The target is a HEPN domain-containing protein from Sulfolobaceae.

Target sequence: MSGNRVRLLKKRALRFLDEAKRDLNEGYYDIGAFHVEQALQLYVKAVIFELFGKEYEGHGIRELISYLSKLLKENAYEDLAKKINELIAEYRQQLIAIEDAYIDSRYESIEYESEDLKPLIEVTEIIVKFLEEVVKIVKLG

Starting minibinder sequence: MISPRVKRFIREARRLRLRYGAERALRILVKAYREAKDADDKEGMRVALRYYVRWAAYLRASR

Predicted complex (target, then binder):
Amino acid sequence: MSGNRVRLLKKRALRFLDEAKRDLNEGYYDIGAFHVEQALQLYVKAVIFELFGKEYEGHGIRELISYLSKLLKENAYEDLAKKINELIAEYRQQLIAIEDAYIDSRYESIEYESEDLKPLIEVTEIIVKFLEEVVKIVKLG
Amino acid sequence: MISPRVKRFIREARRLRLRYGAERALRILVKAYREAKDADDKEGMRVALRYYVRWAAYLRASR
């Protein structure tokens, strides 16, 4: 039952990411940025639930990823927690921009352009791929 | 309504933040605010100030 829930959440998150890529190709940059934010938020929540059976109440992308890092450290995966913290630091501005898109993509009067959306998709793909590896490592050990 | 030149500065600030960090982007937002003020673009002033305050807070929280 919990495995089915995780699979559904990840499926939905990846669909949001696919939608963002289509939005980029079709010139719908505002909604594409919203889809990126939804994709990453939901994917991180799914990973937290998959590995630890926990749900985080906040909405901030960096808060979610930091919570995952904390849980990894508390469960003896300190090296993985360190790598996650390094990712947050490396992509801090892009992660903040993704967090901003939750509101700005719908209500901001200054529209997004391709140069605003493309880096957000790229960082999201990097993080999703890295979290796939985190899950594999944790489940092996 | 926000003037085209103010919009251009704000979009530039978005790109610079991703490439070079918030400090350089904040300087561009100051230019956007000054341009809006010179043009009596009250909406542009409000938006530039809102981004500046928000991004300055992010910068302070970074370390």

All structures and binding outcomes described here are computed predictions, not measurements.

The first design makes R14K and L18A in the starting binder, our initial reference. Binder Arg14 hydrogen-bonds to the backbone of target Ile110 and Glu111 and forms a salt bridge with Asp116, while binder Leu18 rests against target Gln93, Gln94 and Pro119. Predicted engagement of the target wanes sharply, and no reliable bound arrangement emerges. Lysine keeps the charge but lacks arginine's branched hydrogen-bonding group, and alanine gives up most of leucine's surface, so either could be responsible.

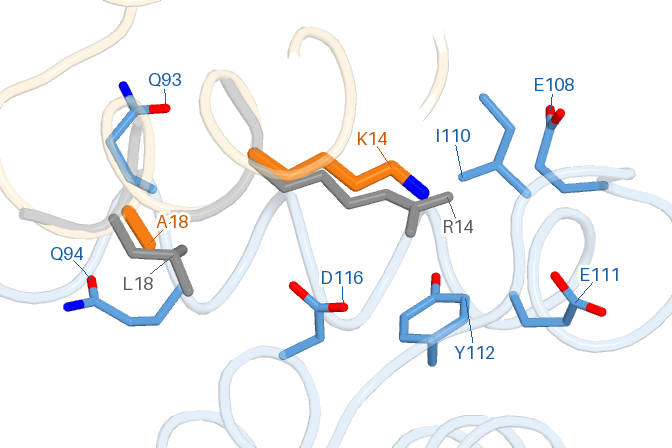
R14K and L18A overlaid on the reference pose near target Gln93, Gln94, Ile110 and Asp116, with old side chains gray, new ones orange and target residues blue. Here and below, any dashes link polar atoms that lie close in one sampled model; the description keeps to bonds found in a majority of the models.

Next come R50H and Y58W. Binder Arg50 pairs with target Glu108, and binder Tyr58 lies against target Ile96 and hydrogen-bonds to Asp100. Together the mutations are predicted to disfavor binding. The new contacts are uncertain, but a short, mostly neutral histidine probably cannot sustain the salt bridge, and tryptophan may fit less easily than tyrosine.

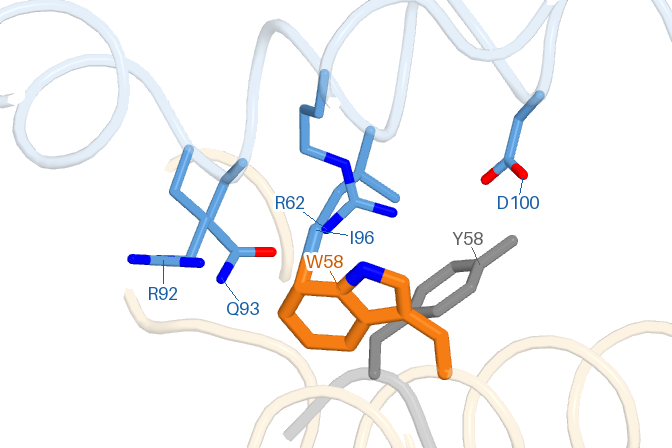
Y58W beside target Arg92, Ile96 and Asp100.

I2E and R17K alter binder Ile2, a loop residue touching target Ile110, and binder Arg17, which hydrogen-bonds to target Gln93, touches Ala97 and pairs with Asp100. This variant is expected to bind much more weakly than the reference. It cannot be placed on the target with confidence. Putting a charge against the nonpolar target Ile110 is one plausible cost, though the lysine may also contribute.

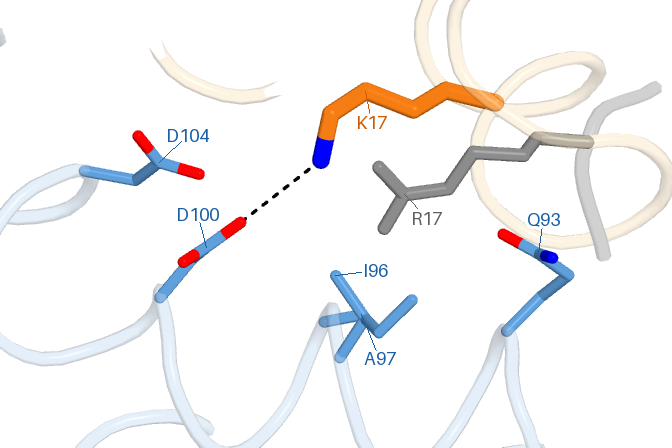
R17K near target Gln93, Ala97 and Asp100.

E43H changes a residue in the binder's third helix that only grazes target Ser109. After this mutation, the binder is expected to bind about as before, and the reference stays. Histidine also just brushes that serine, suggesting that neither side chain contributes much.

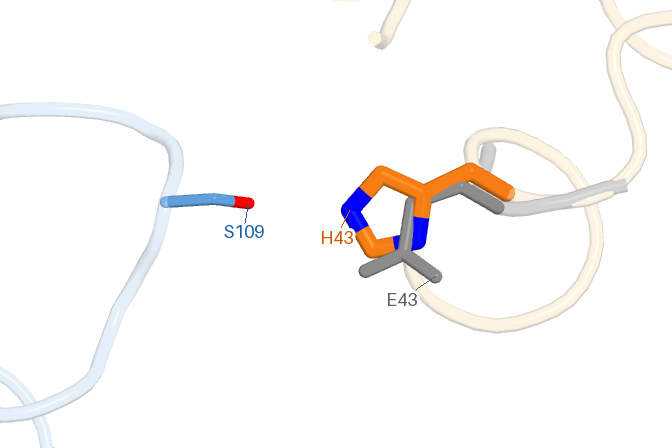
E43H next to target Ser109.

R17Q and Y58E replace binder Arg17 and Tyr58, which both reach target Asp100, through a salt bridge and a hydrogen bond respectively. The modelled complex is far tighter than the reference, and this design takes over that role. Binder Gln17 hydrogen-bonds to the backbone of target Gln93 and leans on Ile96. Binder Glu58 keeps the contact with target Ile96 and a backbone hydrogen bond to Arg92, and adds salt bridges with Arg62 and Arg92. Matching this basic patch plausibly outweighs repulsion from nearby target Glu99, although the mutations' separate effects are unknown.

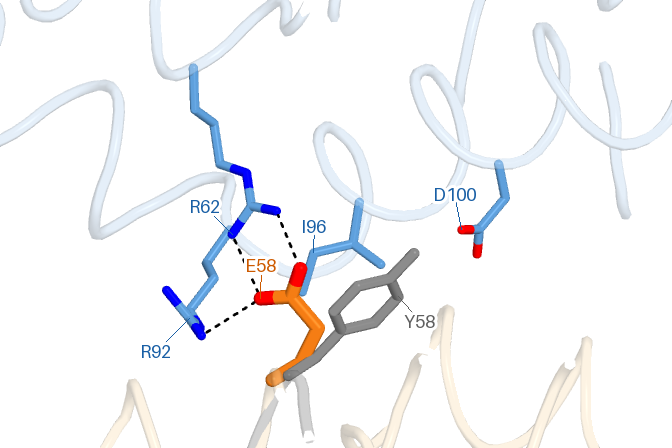
Y58E among target Arg62, Arg92, Ile96 and Asp100.

Onto this reference go R14L and R19Y. Binder Arg14 holds the target loop at Glu108 and Ile110 through Tyr112, whereas binder Arg19 scarcely reaches target Glu115. Computed engagement of the target wanes. Binder Tyr19 gains a hydrogen bond to the backbone of target Glu115 and contact with Pro119, but binder Leu14 only skims the loop. Leucine's side chain cannot hydrogen-bond, a loss that may exceed what the tyrosine adds.

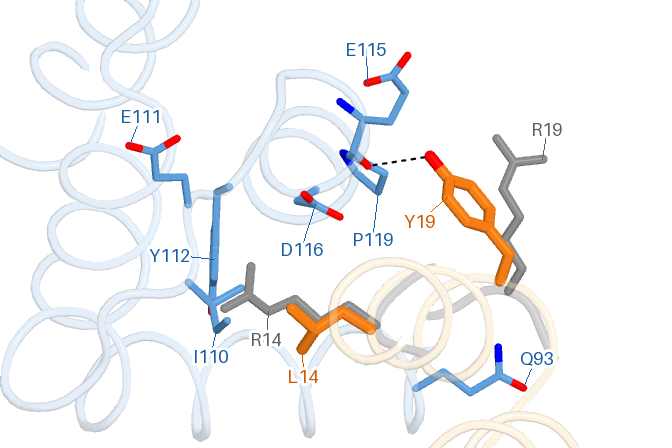
R14L and R19Y with target Ile110, Tyr112, Glu115 and Pro119.

Another design combines R14Y, at the same loop-binding position, with R54E. Binder Arg54 forms salt bridges with target Asp100 and Asp104 and touches Ile103. The pair is predicted to strongly disfavor binding, and no dependable pose results. Glutamate would face acidic target residues, while tyrosine probably cannot reproduce arginine's hold on the loop backbone.

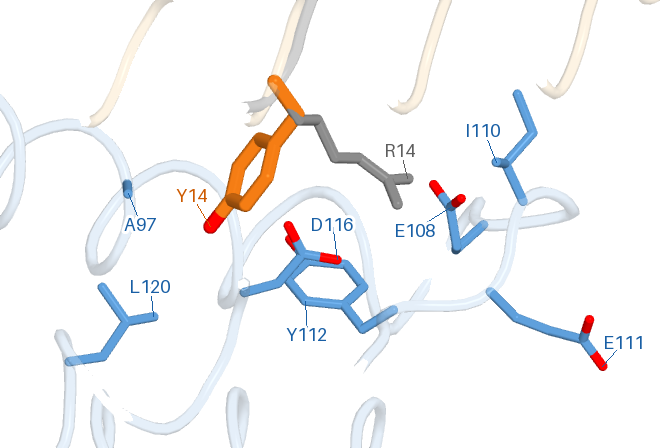
R14Y overlaid on the reference pose near target Ile110, Glu111 and Tyr112.

W55Y replaces binder Trp55, which hydrogen-bonds to target Asp100. The variant is expected to show stronger binding than the reference and is carried forward. Tyrosine bonds to the same aspartate, so the local contacts do not explain the gain. Elsewhere, binder Lys7 picks up the backbone of target Ser109 and a salt bridge with Glu111, hinting that the smaller ring lets the binder settle differently.

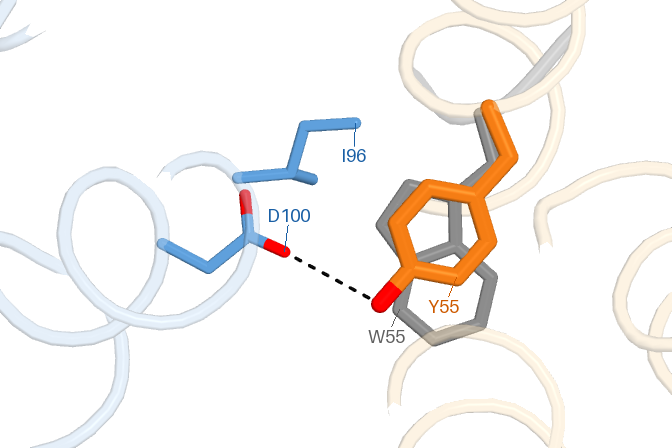
W55Y beside target Ile96 and Asp100.

L18V and E58N follow. Binder Leu18 nestles against target Gln94 and Pro119, and binder Glu58 pairs with target Arg62 and Arg92. After these mutations, the binder is predicted to bind far more loosely. Valine hardly reaches its neighbors, and asparagine still touches target Ile96 but makes no salt bridge. Lost reach and lost charge are both credible causes.

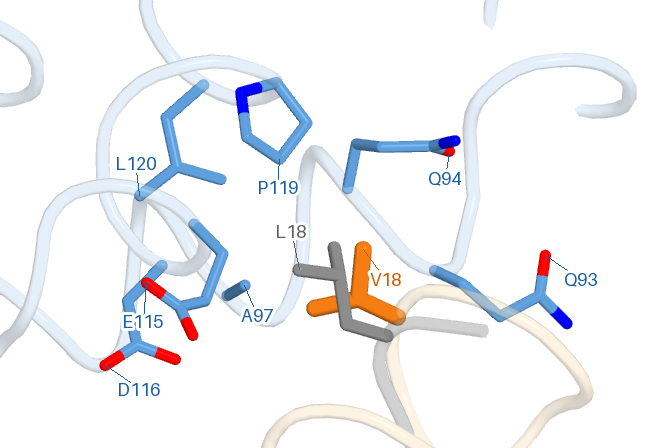
L18V near target Gln93, Gln94 and Pro119.

R15Y and R54Y exchange arginines for aromatic rings. Binder Arg15 pairs with target Glu113, Glu115 and Asp116, and binder Arg54 now pairs with target Glu99 and Asp100. The computed complex is much less tight than the reference, and its geometry is uncertain. Neutral tyrosines would presumably leave both acidic patches short of a complementary charge.

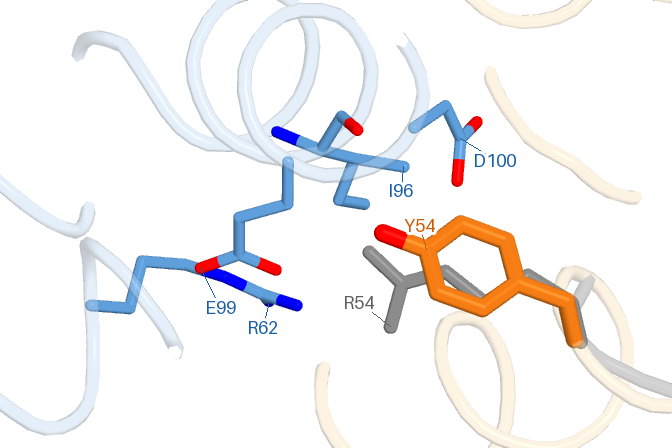
R54Y overlaid on the reference pose near target Arg62, Glu99 and Asp100.

The next design carries R11A and R19S. Binder Arg11 lies on target Ile110 and pairs with Glu111, while binder Arg19 bonds to target Gln93 through its own backbone. Modelled engagement of the target falls steeply. Both small replacements make only glancing contact, and binder Ile2 and Lys7 lose interactions with the target loop. This suggests a wider loosening there, possibly from the missing Arg11 side chain.

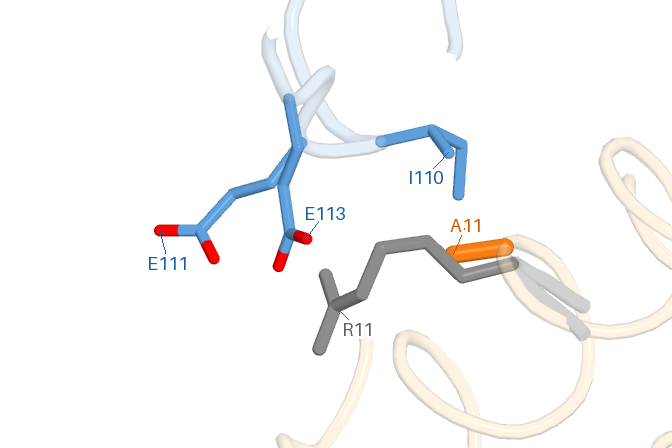
R11A beside target Ile110, Glu111 and Glu113.

R14N comes alone, replacing the binder arginine that bonds to the backbone of target Ile110 and Glu111 and touches Tyr112. In the prediction, it heavily disfavors binding. Asparagine leaves the loop and merely brushes target Asp100 and Asp104, while neighboring contacts rearrange. This isolates position 14 and suggests that arginine's length and hydrogen-bonding head matter, consistent with the lysine, leucine and tyrosine designs.

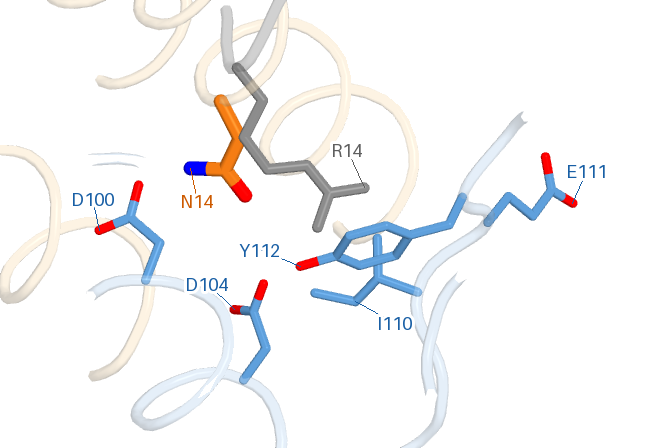
R14N with target Asp100, Asp104, Ile110 and Glu111.

R50Y changes binder Arg50, which bridges target Asp104 and Glu108. The variant is predicted to show weaker binding than the reference. Tyrosine instead lies against target Ile103, and that nonpolar contact apparently does not repay the lost salt bridges. The earlier histidine design fits the same preference for positive charge.

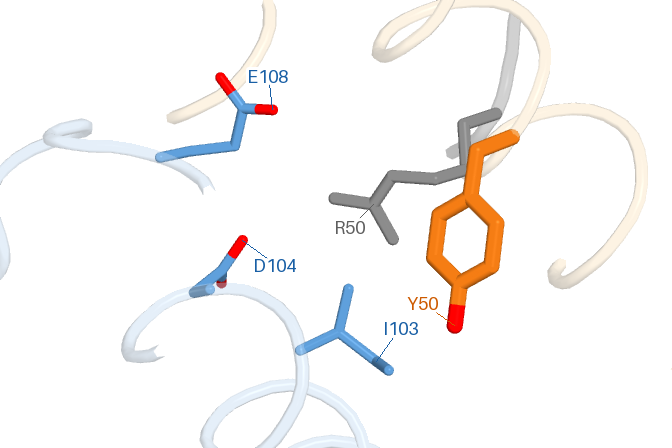
R50Y near target Ile103, Asp104 and Glu108.

Y51A and E58D shorten binder Tyr51, which hydrogen-bonds to target Asp104, and binder Glu58, which contacts target Arg62, Arg92 and Ile96. Afterward, the binder is expected to hold on much more loosely. Alanine makes no lasting contact, and aspartate keeps the salt bridges but no longer reaches target Ile96. Preserving charge is not enough in this design, perhaps because of the lost packing or the missing tyrosine hydrogen bond.

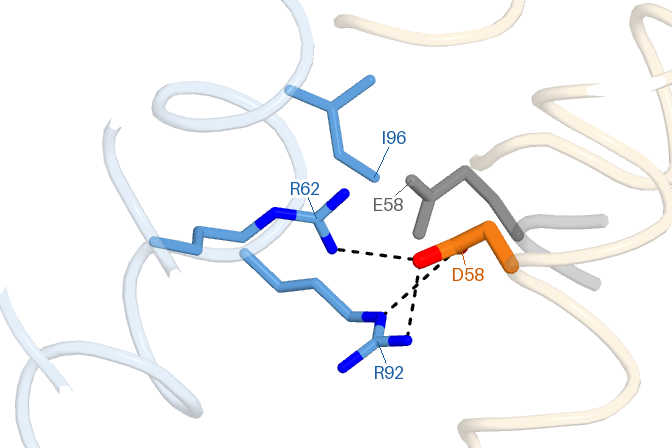
E58D beside target Arg62, Arg92 and Ile96.

R46Q is then combined with R54Y. Binder Arg46 pairs with target Glu108, and binder Arg54 with target Glu99 and Asp100. The predicted complex is far less tight than the reference. The glutamine only grazes target Tyr107, while the tyrosine hydrogen-bonds to target Glu99 and touches Ile103. Binder Arg50 also loses its salt bridges. Neutral contacts seem a poor substitute for charge pairing along this acidic surface.

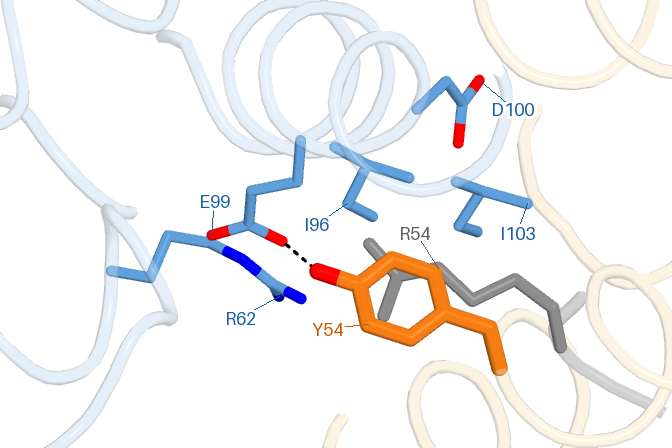
R54Y with target Glu99, Asp100 and Ile103.

R11E and R54L replace binder Arg11, the partner of target Glu111, and binder Arg54, the partner of target Glu99 and Asp100. Computed engagement of the target drops greatly, with no trustworthy pose. The new glutamate probably repels the acidic loop, and leucine has no charge to offer the acidic helix.

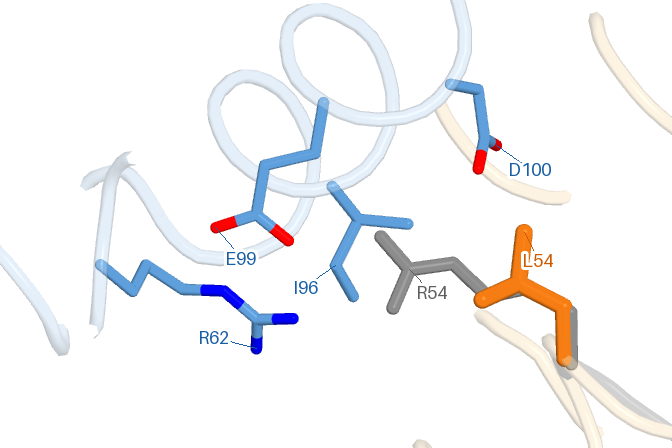
R54L overlaid on the reference pose near target Glu99 and Asp100.

I2V and V53Q alter binder Ile2, which touches target Ile110, and binder Val53, which has no persistent target contact. The mutations are predicted to favor binding, and this design becomes the reference. Binder Val2 still meets target Ile110, and binder Gln53 stays out of the interface. The contacts do not explain the improvement or show which mutation supplies it.

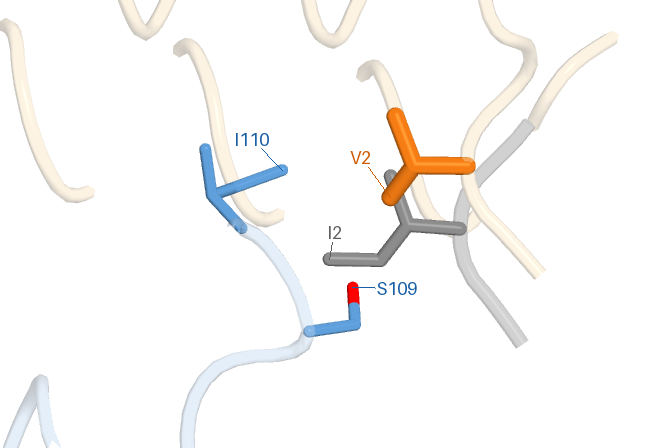
I2V next to target Ser109 and Ile110.

Y55K replaces binder Tyr55, which in this reference only lightly touches target Asp100. The variant is predicted to show weaker binding and is not kept. Lysine does form a salt bridge with that aspartate, but binder Arg46 and Val47 lose contact with target Glu108. An aromatic ring here may help seat the third helix, so a new salt bridge has to be weighed against what shifts elsewhere.

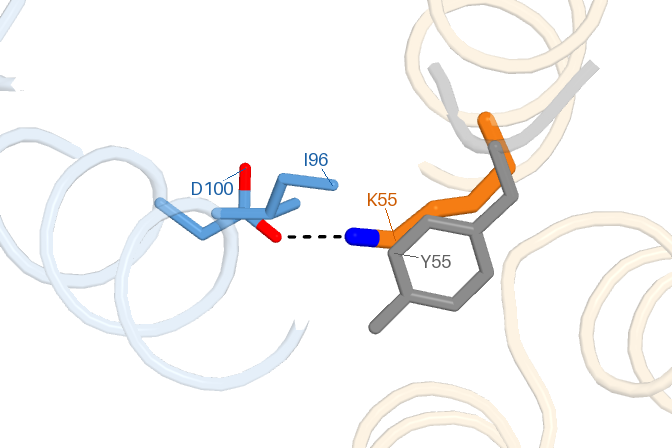
Y55K beside target Ile96 and Asp100.

The best design overall carries I2V, R17Q, V53Q, W55Y and Y58E. It has a confidently modelled interface and is predicted to bind far better than the starting binder.

Final sequence: MVSPRVKRFIREARRLQLRYGAERALRILVKAYREAKDADDKEGMRVALRYYQRYAAELRASR

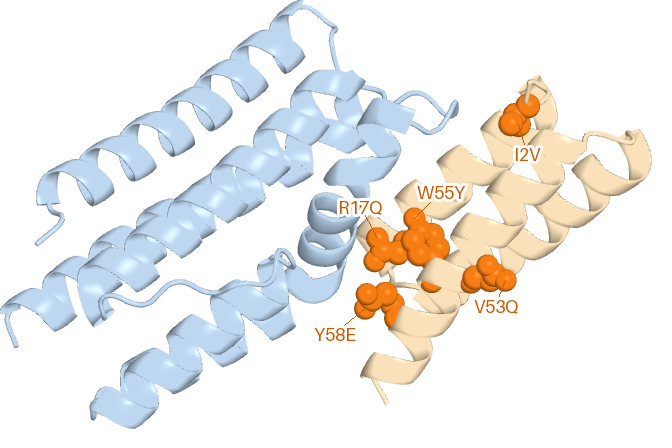
The final complex, with the target pale blue, the binder pale orange and side chains that differ from the start shown as orange spheres.

The predictions favor a binder that presents positive charge to this target's acidic surface. On the binder's first helix, Arg14 is the best-supported anchor, bonding to the backbone of target Ile110 and Glu111. Binder Lys7, Arg11 and Arg15 meet the surrounding acids. Nonpolar side chains at binder positions 2, 10 and 47 cover target Ile110, and a leucine at binder position 18 reaches target Gln94 and Pro119.

On the binder's third helix, the predictions favor arginine at 50 and, judging from paired mutations, at 46 and 54, facing target Glu99, Asp100, Asp104 and Glu108. Binder Tyr51 supplies a hydrogen bond, and at position 55 tyrosine fares better than tryptophan or lysine. The charge preference appears to reverse opposite target Arg62 and Arg92, where binder Glu58 is favored in combination with Gln17. The changes to avoid are replacing binder Arg14, neutralizing or reversing the retained interface charges, and shortening the side chains at binder positions 18, 51 and 58.